User: How can a small protein grip a site where a greasy loop lies beside helices rich in charged side chains? My target is an HNH endonuclease from Staphylococcaceae, and my first baseline is a 64-residue minibinder.

Target: MQIKKRCNKQGCREFVEDVSQAYCEEHKGHTNKQYNQFRETYNKEYVSFYKSTAWRKKRKQALRRDEYICRRCKDEFGLITIATLVDHIQPSKIAWELRLDIDNLQAMCDECHAIKTAEDKIKYNL

Starting binder: QNIRIPIKDLTPNQIEIVKKLAYEVFDEPDDGGGEENPYDDTTRQPQEKIEKFQEYLRILLKEQ

Backbone model:
Amino acid sequence: MQIKKRCNKQGCREFVEDVSQAYCEEHKGHTNKQYNQFRETYNKEYVSFYKSTAWRKKRKQALRRDEYICRRCKDEFGLITIATLVDHIQPSKIAWELRLDIDNLQAMCDECHAIKTAEDKIKYNL
Amino acid sequence: QNIRIPIKDLTPNQIEIVKKLAYEVFDEPDDGGGEENPYDDTTRQPQEKIEKFQEYLRILLKEQ
């Protein structure tokens, strides 16, 4: 399911594909102050989550479940590669309600994460 | 540089050794406070631990 939001310009009916942006392409210069305040508020909640104790505990649970091995390397490429991070299967920006769901987390190496990030940009129009 | 090992090149016992080593190097009883990357929705393991694991792994597999 793709998340969309409307342009914040009053009366505008356009959608913004990137949830970090307040305005569509036509109105993206609306006011720098209003745009910066929106971006700062959104980023604060996002950053706060990744600093949270709840996230740290779930990240550790996912790493232990996946035995510190990249899931994608093992399951798709037949490789043993150490996991360097934990990734959301559905990105937190897309499925915020699943951000702490262990079934939405997987251990990944840097290379697989870069590949998935590119795939997610296409799949979710990010 | 991450070591990438085809599963077919490892015996079941070697796979278990890799898993035990990964647990010993990376697992901590309490993942206390720390800084997250605000522009990346992931938390990366410390580079120092990654390099330590890779060094130990090279030694263990060379002796096999």
């Amino acid at each position: 399911m793709q998340i969309k939001k409307r342009c914040n310009k009053q009366g505008c009916r356009e959608f913004v594909e990137d949830v970090s942006q307040a305005y569509c392409e036509e109105h993206k210069g609306h006011t720098n102050k209003q745009y910066n305040q929106f971006r700062e508020t959104y980023n604060k909640e996002y950053v706060s989550f990744y600093k949270s104790t709840a996230w740290r505990k779930k990240r550790k649970q996912a790493l232990r479940r996946d035995e510190y091995i990249c899931r994608r390397c093992k399951d798709e490429f037949g490789l043993i590669t150490i996991a360097t991070l934990v990734d959301h299967i559905q990105p937190s920006k897309i499925a915020w309600e699943l951000r702490l769901d262990i079934d939405n987390l997987q251990a990944m190496c840097d290379e697989c994460h870069a590949i998935k990030t590119a795939e997610d940009k296409i799949k979710y129009n990010l | 540089q991450n070591i990438r090992i085809p599963i077919k090149d490892l015996t079941p016992n070697q796979i278990e050794i890799v898993k035990k080593l990964a647990y010993e190097v990376f697992d901590e009883p309490d993942d206390g406070g720390g800084e997250e990357n605000p522009y990346d929705d992931t938390t990366r393991q410390p580079q120092e631990k990654i390099e330590k694991f890779q060094e130990y792994l090279r030694i263990l597999l060379k002796e096999q």

Model: It has to cover nonpolar surface while finding partners for the charges and backbone groups it shields from water. All structures and binding outcomes here are computed, and none has been measured.

User: Binder F26, in helix 1, rests on target Y68 and I82, and binder F53, in helix 2, also meets I82. The backbone of binder loop residue E28 hydrogen-bonds to target K60. Can you tell me whether F26Y/E28I/F53W damages the interface?

Model: Yes, predicted binding suffers greatly. Both new rings keep their partners, and Y26 adds a hydrogen bond to the target's A83 backbone, but I28 loses K60 and binder D27 lets go of Y68. This mutant alone cannot apportion the blame.

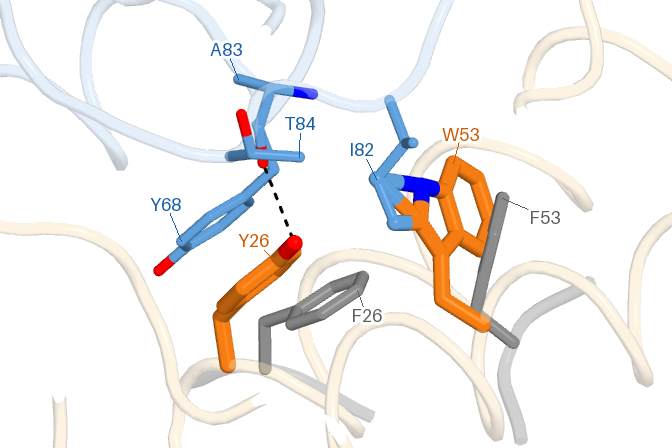
F26Y and F53W near target Y68, I82 and A83, with old side chains gray, new ones orange and target residues blue. Here and below, any dashes link polar atoms that lie close in one sampled model; only those that persist from model to model count as bonds in the text.

User: Binder loop residue R4 lies against target L79 and T81, A22 in helix 1 grazes target E67, Y68 and I82, and I50 in helix 2 meets target T84. Does R4L/A22F/I50H hurt or help?

Model: It hurts badly in the prediction, which finds no reliable bound arrangement. Phenylalanine may be too large for the alanine's space, though the other mutations could contribute.

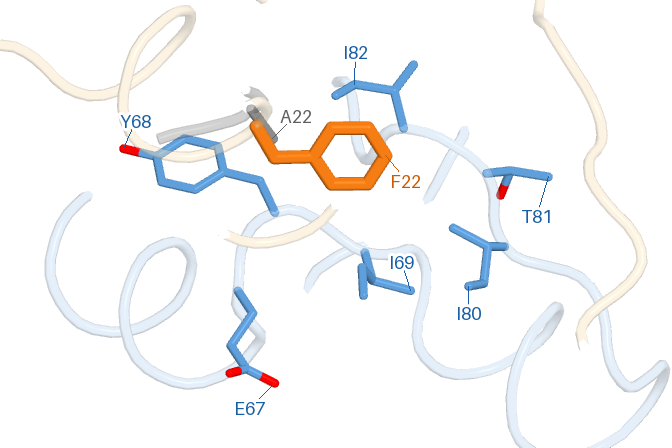
A22F beside target E67, Y68 and I82.

User: In the binder's central loop, D31 brushes target R56 and K60, while E35 has no steady partner. Does binding rise after F26Y/D31P/E35L, which also changes the ring on target Y68 and I82?

Model: No, it is predicted to fall steeply. Y26 keeps its packing, P31 has no lasting contact and L35 only skims target Y50. Removing two acids near a basic surface may add to any cost of the tyrosine.

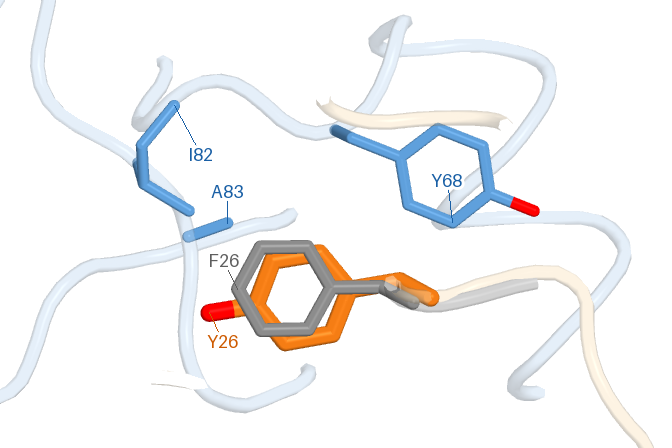
F26Y near target Y68, I82 and A83, with the old binder laid onto the new pose.

User: Binder loop residue L10 sits on target I80. Does L10I/E28L/D31G, which also removes two acids near target K60, damage the interface?

Model: Yes, modelled binding suffers. I10 hardly reaches I80, and neither L28 nor G31 holds the target. Looser packing and lost negative charge are both plausible causes.

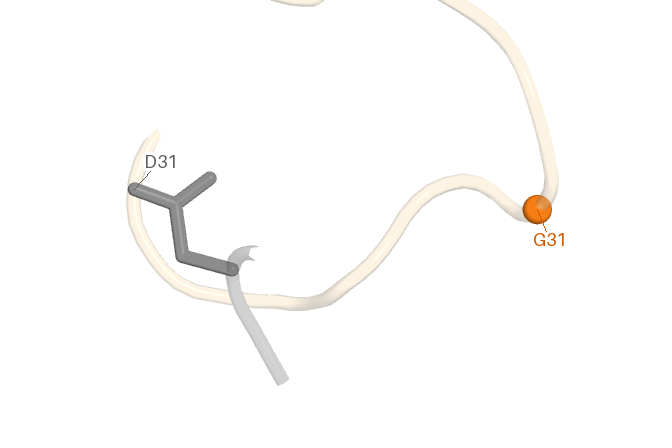
D31G, with the old binder laid onto the new pose and no target residue near enough to draw.

User: Say whether E28K alone hurts or helps, given that this binder residue holds target K60 through its backbone.

Model: It is expected to hurt. The backbone bond survives, which points to the side chain: a positive charge probably suits this lysine- and arginine-rich target helix less than an acid does. That also fits the mutants containing E28I and E28L.

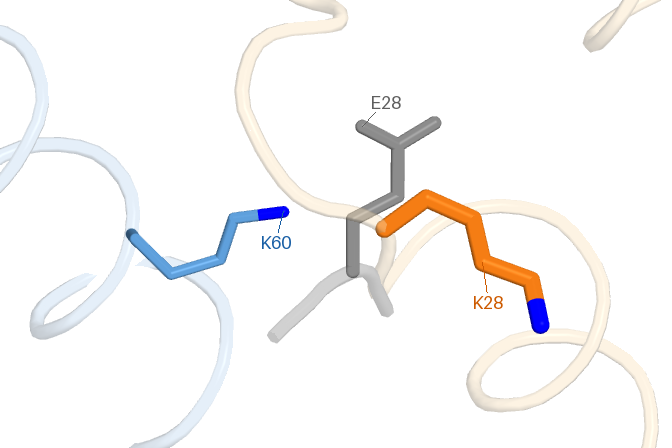
E28K beside target K60.

User: Does binding rise after R4W/E35D/I50H? Binder R4 touches target L79 and T81, E35 is free, and I50 touches target T84.

Model: No, computed binding falls. W4 keeps its partners and adds target E111, D35 grazes target K51 and R56, and H50 meets target I82 and T84. These contacts don't explain the loss, although polar histidine may replace isoleucine poorly.

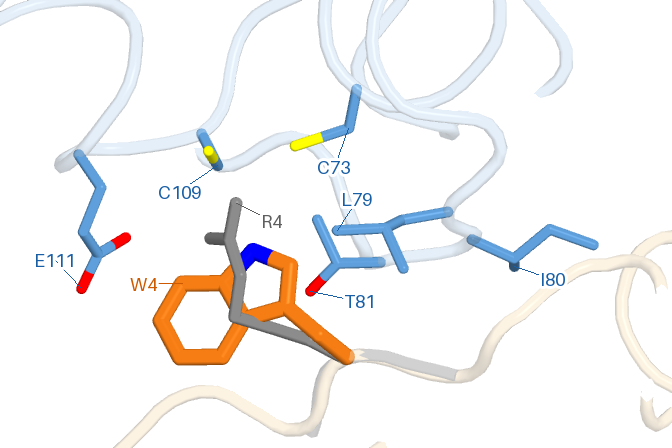
R4W near target L79, T81 and E111.

User: Binder D40, in the central loop, has no steady target contact. Is D40S damaging?

Model: No, predicted binding holds. Serine finds no partner either, so this charge seems dispensable in this pose. The baseline stays the same.

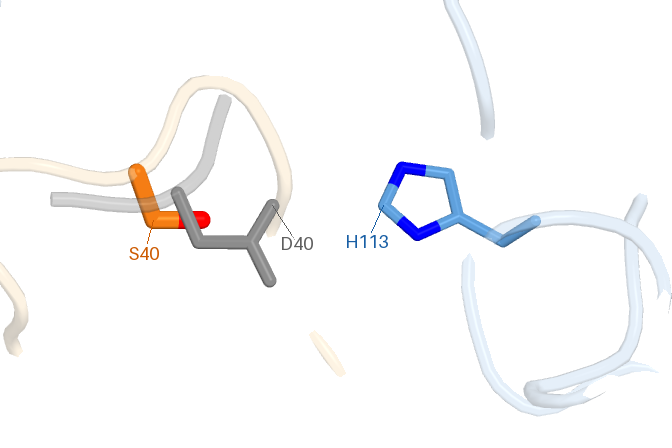
D40S near target H113.

User: Binder Q45, in helix 2, lies against target T84, and their backbones share a hydrogen bond. Does Q45Y hurt or help?

Model: It hurts in the model. Tyrosine touches target Y68 and T84, but the backbone bond is gone. Fitting the ring may pull the main chain out of position.

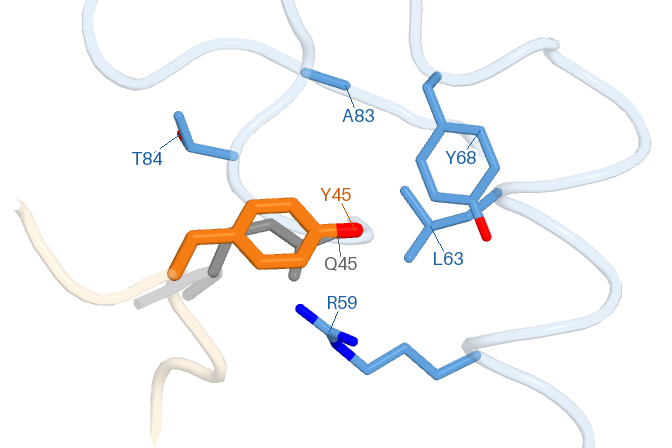
Q45Y near target Y68 and T84.

User: Binder loop residue I7 covers target G78, L79 and I80 and bonds to the G78 backbone, while binder G34 brushes target R56. Does binding rise after I7S/G34Q/Q45L, which again changes the partner of target T84?

Model: No, it is predicted to fall. S7 hydrogen-bonds to G78 but packs only against I80, and Q34 still just brushes R56. L45, like tyrosine, loses the backbone bond to T84. That loss and the thinner nonpolar cover may both matter.

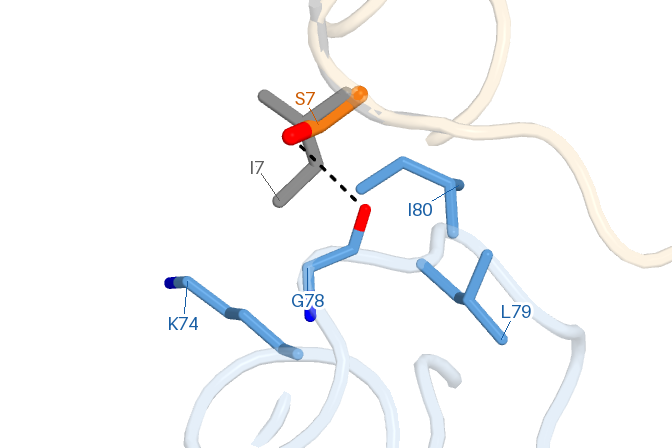
I7S beside target G78, L79 and I80.

User: Binder loop residue D41 leans on target Y50 and bonds to it through the backbone. Would D41G damage the interface?

Model: No, binding is expected to hold. Glycine only skims target Y46, Y50, W55 and V86, suggesting that the original contact contributes little. The mutation is not carried forward.

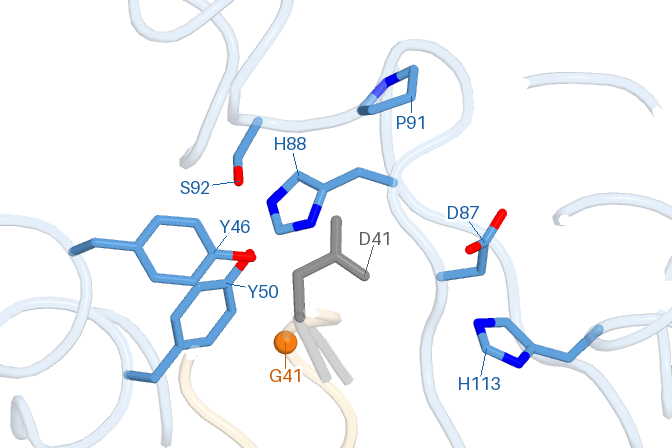
D41G near target Y46, Y50 and H88.

User: Back at binder Q45, with its packing and backbone bond to target T84, does Q45E hurt or help?

Model: Neither, by the prediction. Glutamate keeps both contacts and adds salt bridges to target R59 and K60, while binder E28 loses its bond to K60. Such bridges may only repay the cost of shedding water. The baseline keeps Q45.

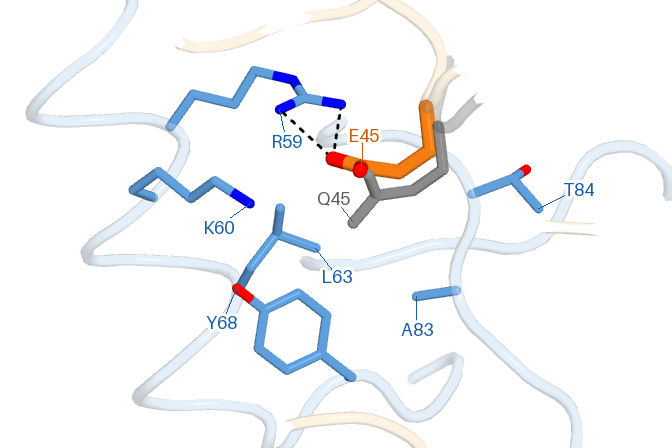
Q45E near target R59, K60 and T84.

User: Binder D27, in helix 1, forms a salt bridge with target R64, and both touches and hydrogen-bonds to target Y68. Determine whether binding rises after D27N.

Model: No, computed binding stays flat. Asparagine hydrogen-bonds to both partners, which apparently makes up for the missing charge. D27 remains.

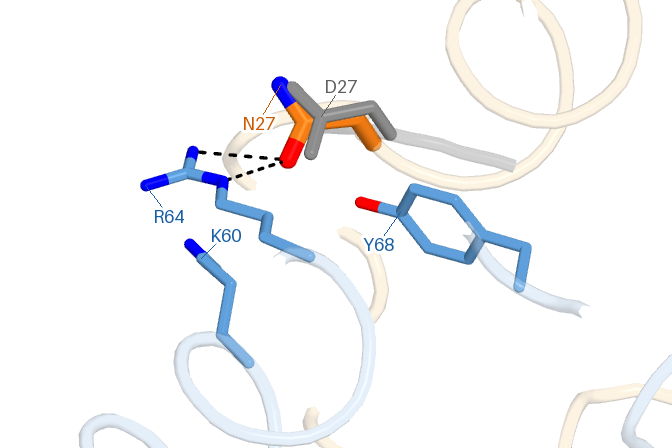
D27N beside target R64 and Y68.

User: Binder loop residue P29 makes glancing contact with target K60. Does P29K damage the interface?

Model: No, modelled binding holds. Lysine has no lasting partner and probably faces solvent. The baseline is unchanged.

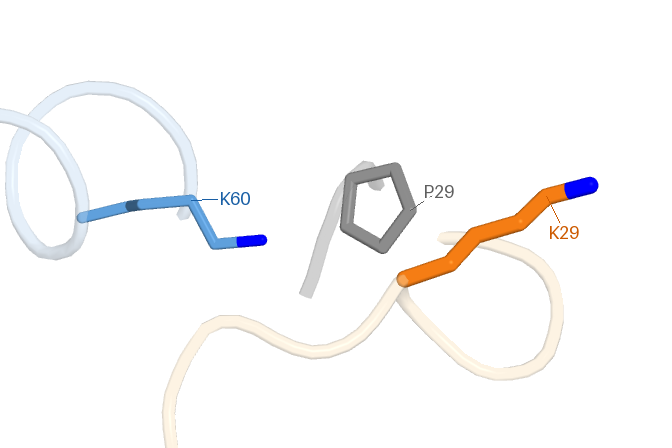
P29K near target K60.

User: Does F26Y on its own, at the binder ring resting on target Y68 and I82, hurt or help?

Model: It hurts predicted binding. The ring keeps both partners, so the added hydroxyl may be awkward to bury there. It could account for part of the losses in the earlier mutants containing it.

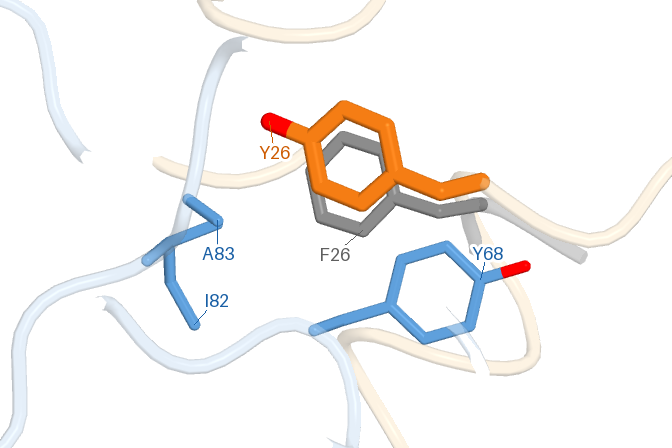
F26Y beside target Y68, I82 and A83.

User: Binder P46, in helix 2, has no steady target contact. Does binding rise after P46I?

Model: Yes, it is predicted to rise, and this mutant becomes the baseline. I46 settles against target T84 and the pose shifts. Binder N2 now reaches target T81 and I82, while some packing against target Y50, R59 and I69 is lost. The branched side chain may supply missing cover, and removing proline may also relax the helix.

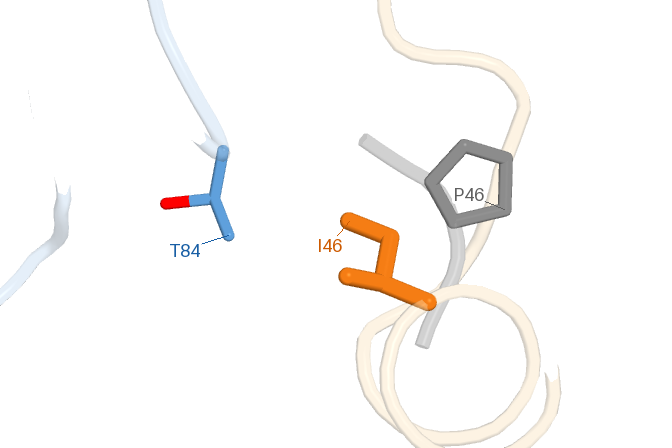
P46I beside target T84.

User: In this baseline, binder loop residue I3 lies on target I80, T81 and I82, with a backbone bond to T81. Binder F26 meets target Y68 and I82, and binder D30 grazes target K57. Does I3M/F26M/D30F damage the interface?

Model: No, it likely benefits binding in the model, and all three mutations join the baseline. M26 keeps both partners, M3 hardly touches the target and F30 has no steady contact. Binder R4, K19 and Y23 gain packing against target L79, I69 and R64, respectively. Flexible methionine may let helix 1 seat better, but no mutation can be credited alone.

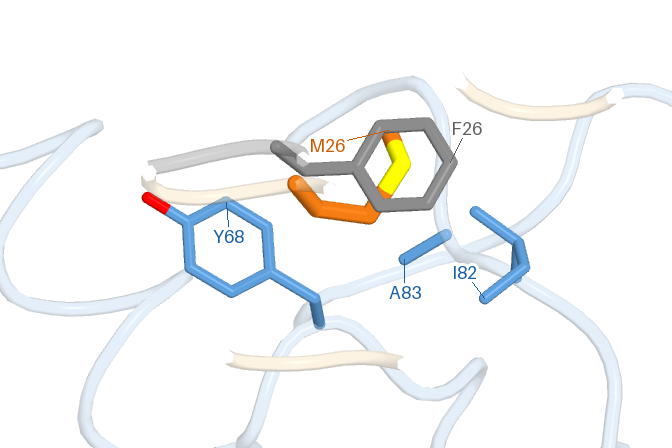
F26M beside target Y68, I82 and A83.

User: Binder R4 now rests on target L79, its neighbor I5 pairs backbones with target I80, and binder D27 holds target R64 and Y68. Say whether R4K/I5P/D27N hurts or helps.

Model: It hurts severely in the prediction, leaving no trustworthy pose. Proline is the main suspect, since it lacks an amide hydrogen and restricts the backbone that pairs with I80. D27N alone is neutral on the earlier baseline, but R4K cannot be excluded.

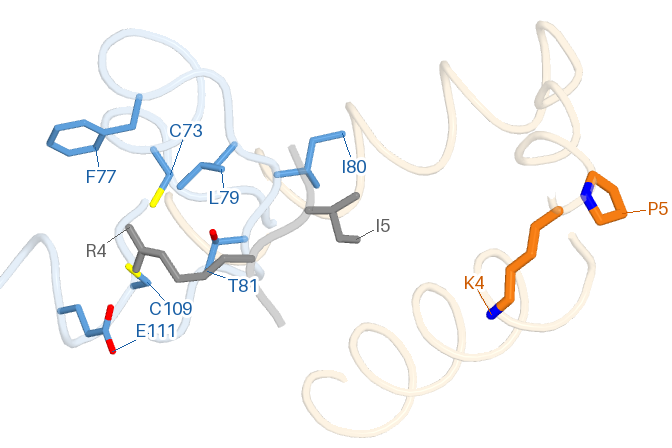
R4K and I5P near target L79, I80 and T81, with the mutant laid onto the earlier design's pose.

User: Binder K19, in helix 1, forms a salt bridge with target E67 and lies against target I69. Does binding rise after K19A?

Model: No, computed binding stays flat. Alanine only grazes those residues, while binder I7 and Y39 pick up target K74 and R56. The bridge may be worth little, or the new contacts may compensate. The baseline keeps K19.

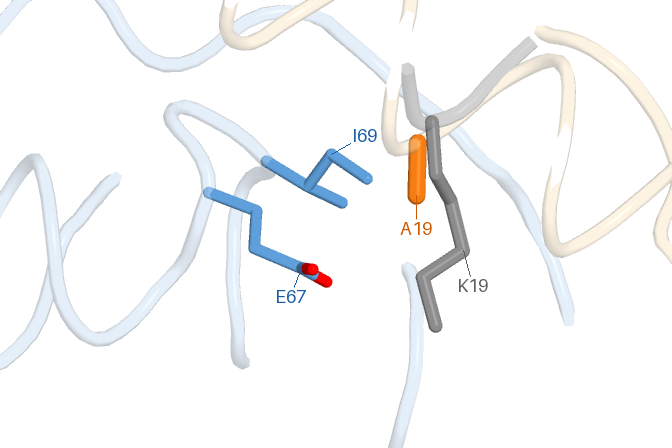
K19A near target E67 and I69.

User: Which design comes out best, and what does this target want from a binder?

Model: The best carries I3M/F26M/D30F/P46I. It is predicted to bind far better than the start, with a confidently modelled interface.

Final binder: QNMRIPIKDLTPNQIEIVKKLAYEVMDEPFDGGGEENPYDDTTRQIQEKIEKFQEYLRILLKEQ

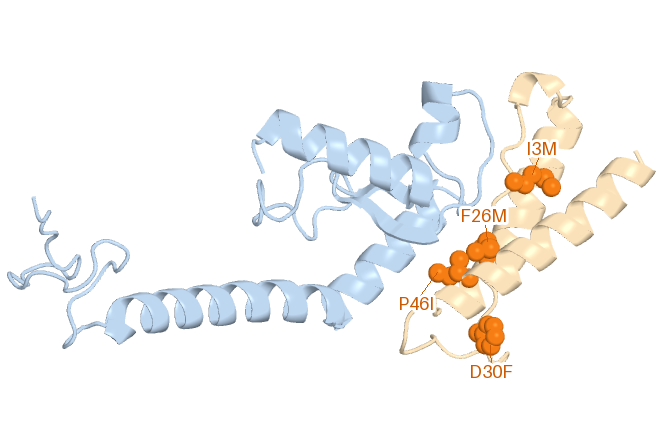
The final complex, with the target pale blue, the binder pale orange and side chains that differ from the start as orange spheres.

The predictions favor a binder whose I5 and I7 pair backbones with target I80 and G78, with P6, I7 and V18 covering that greasy loop. They favor nonpolar side chains at binder positions 26, 46, 50 and 53, against target Y68, I82 and T84, though only P46I shows a gain in isolation. Binder Y23 adds packing, and position 27 suits a hydrogen-bonding partner for target R64 and Y68, charged or not.

They disfavor tyrosine at binder position 26, lysine at 28 and replacements at 45 that cost the starting backbone bond. Combined mutants also cast doubt on proline at 5, serine at 7, bulk at 22 and histidine at 50. Adding or removing salt bridges at 19, 27 or 45 changes predicted binding little.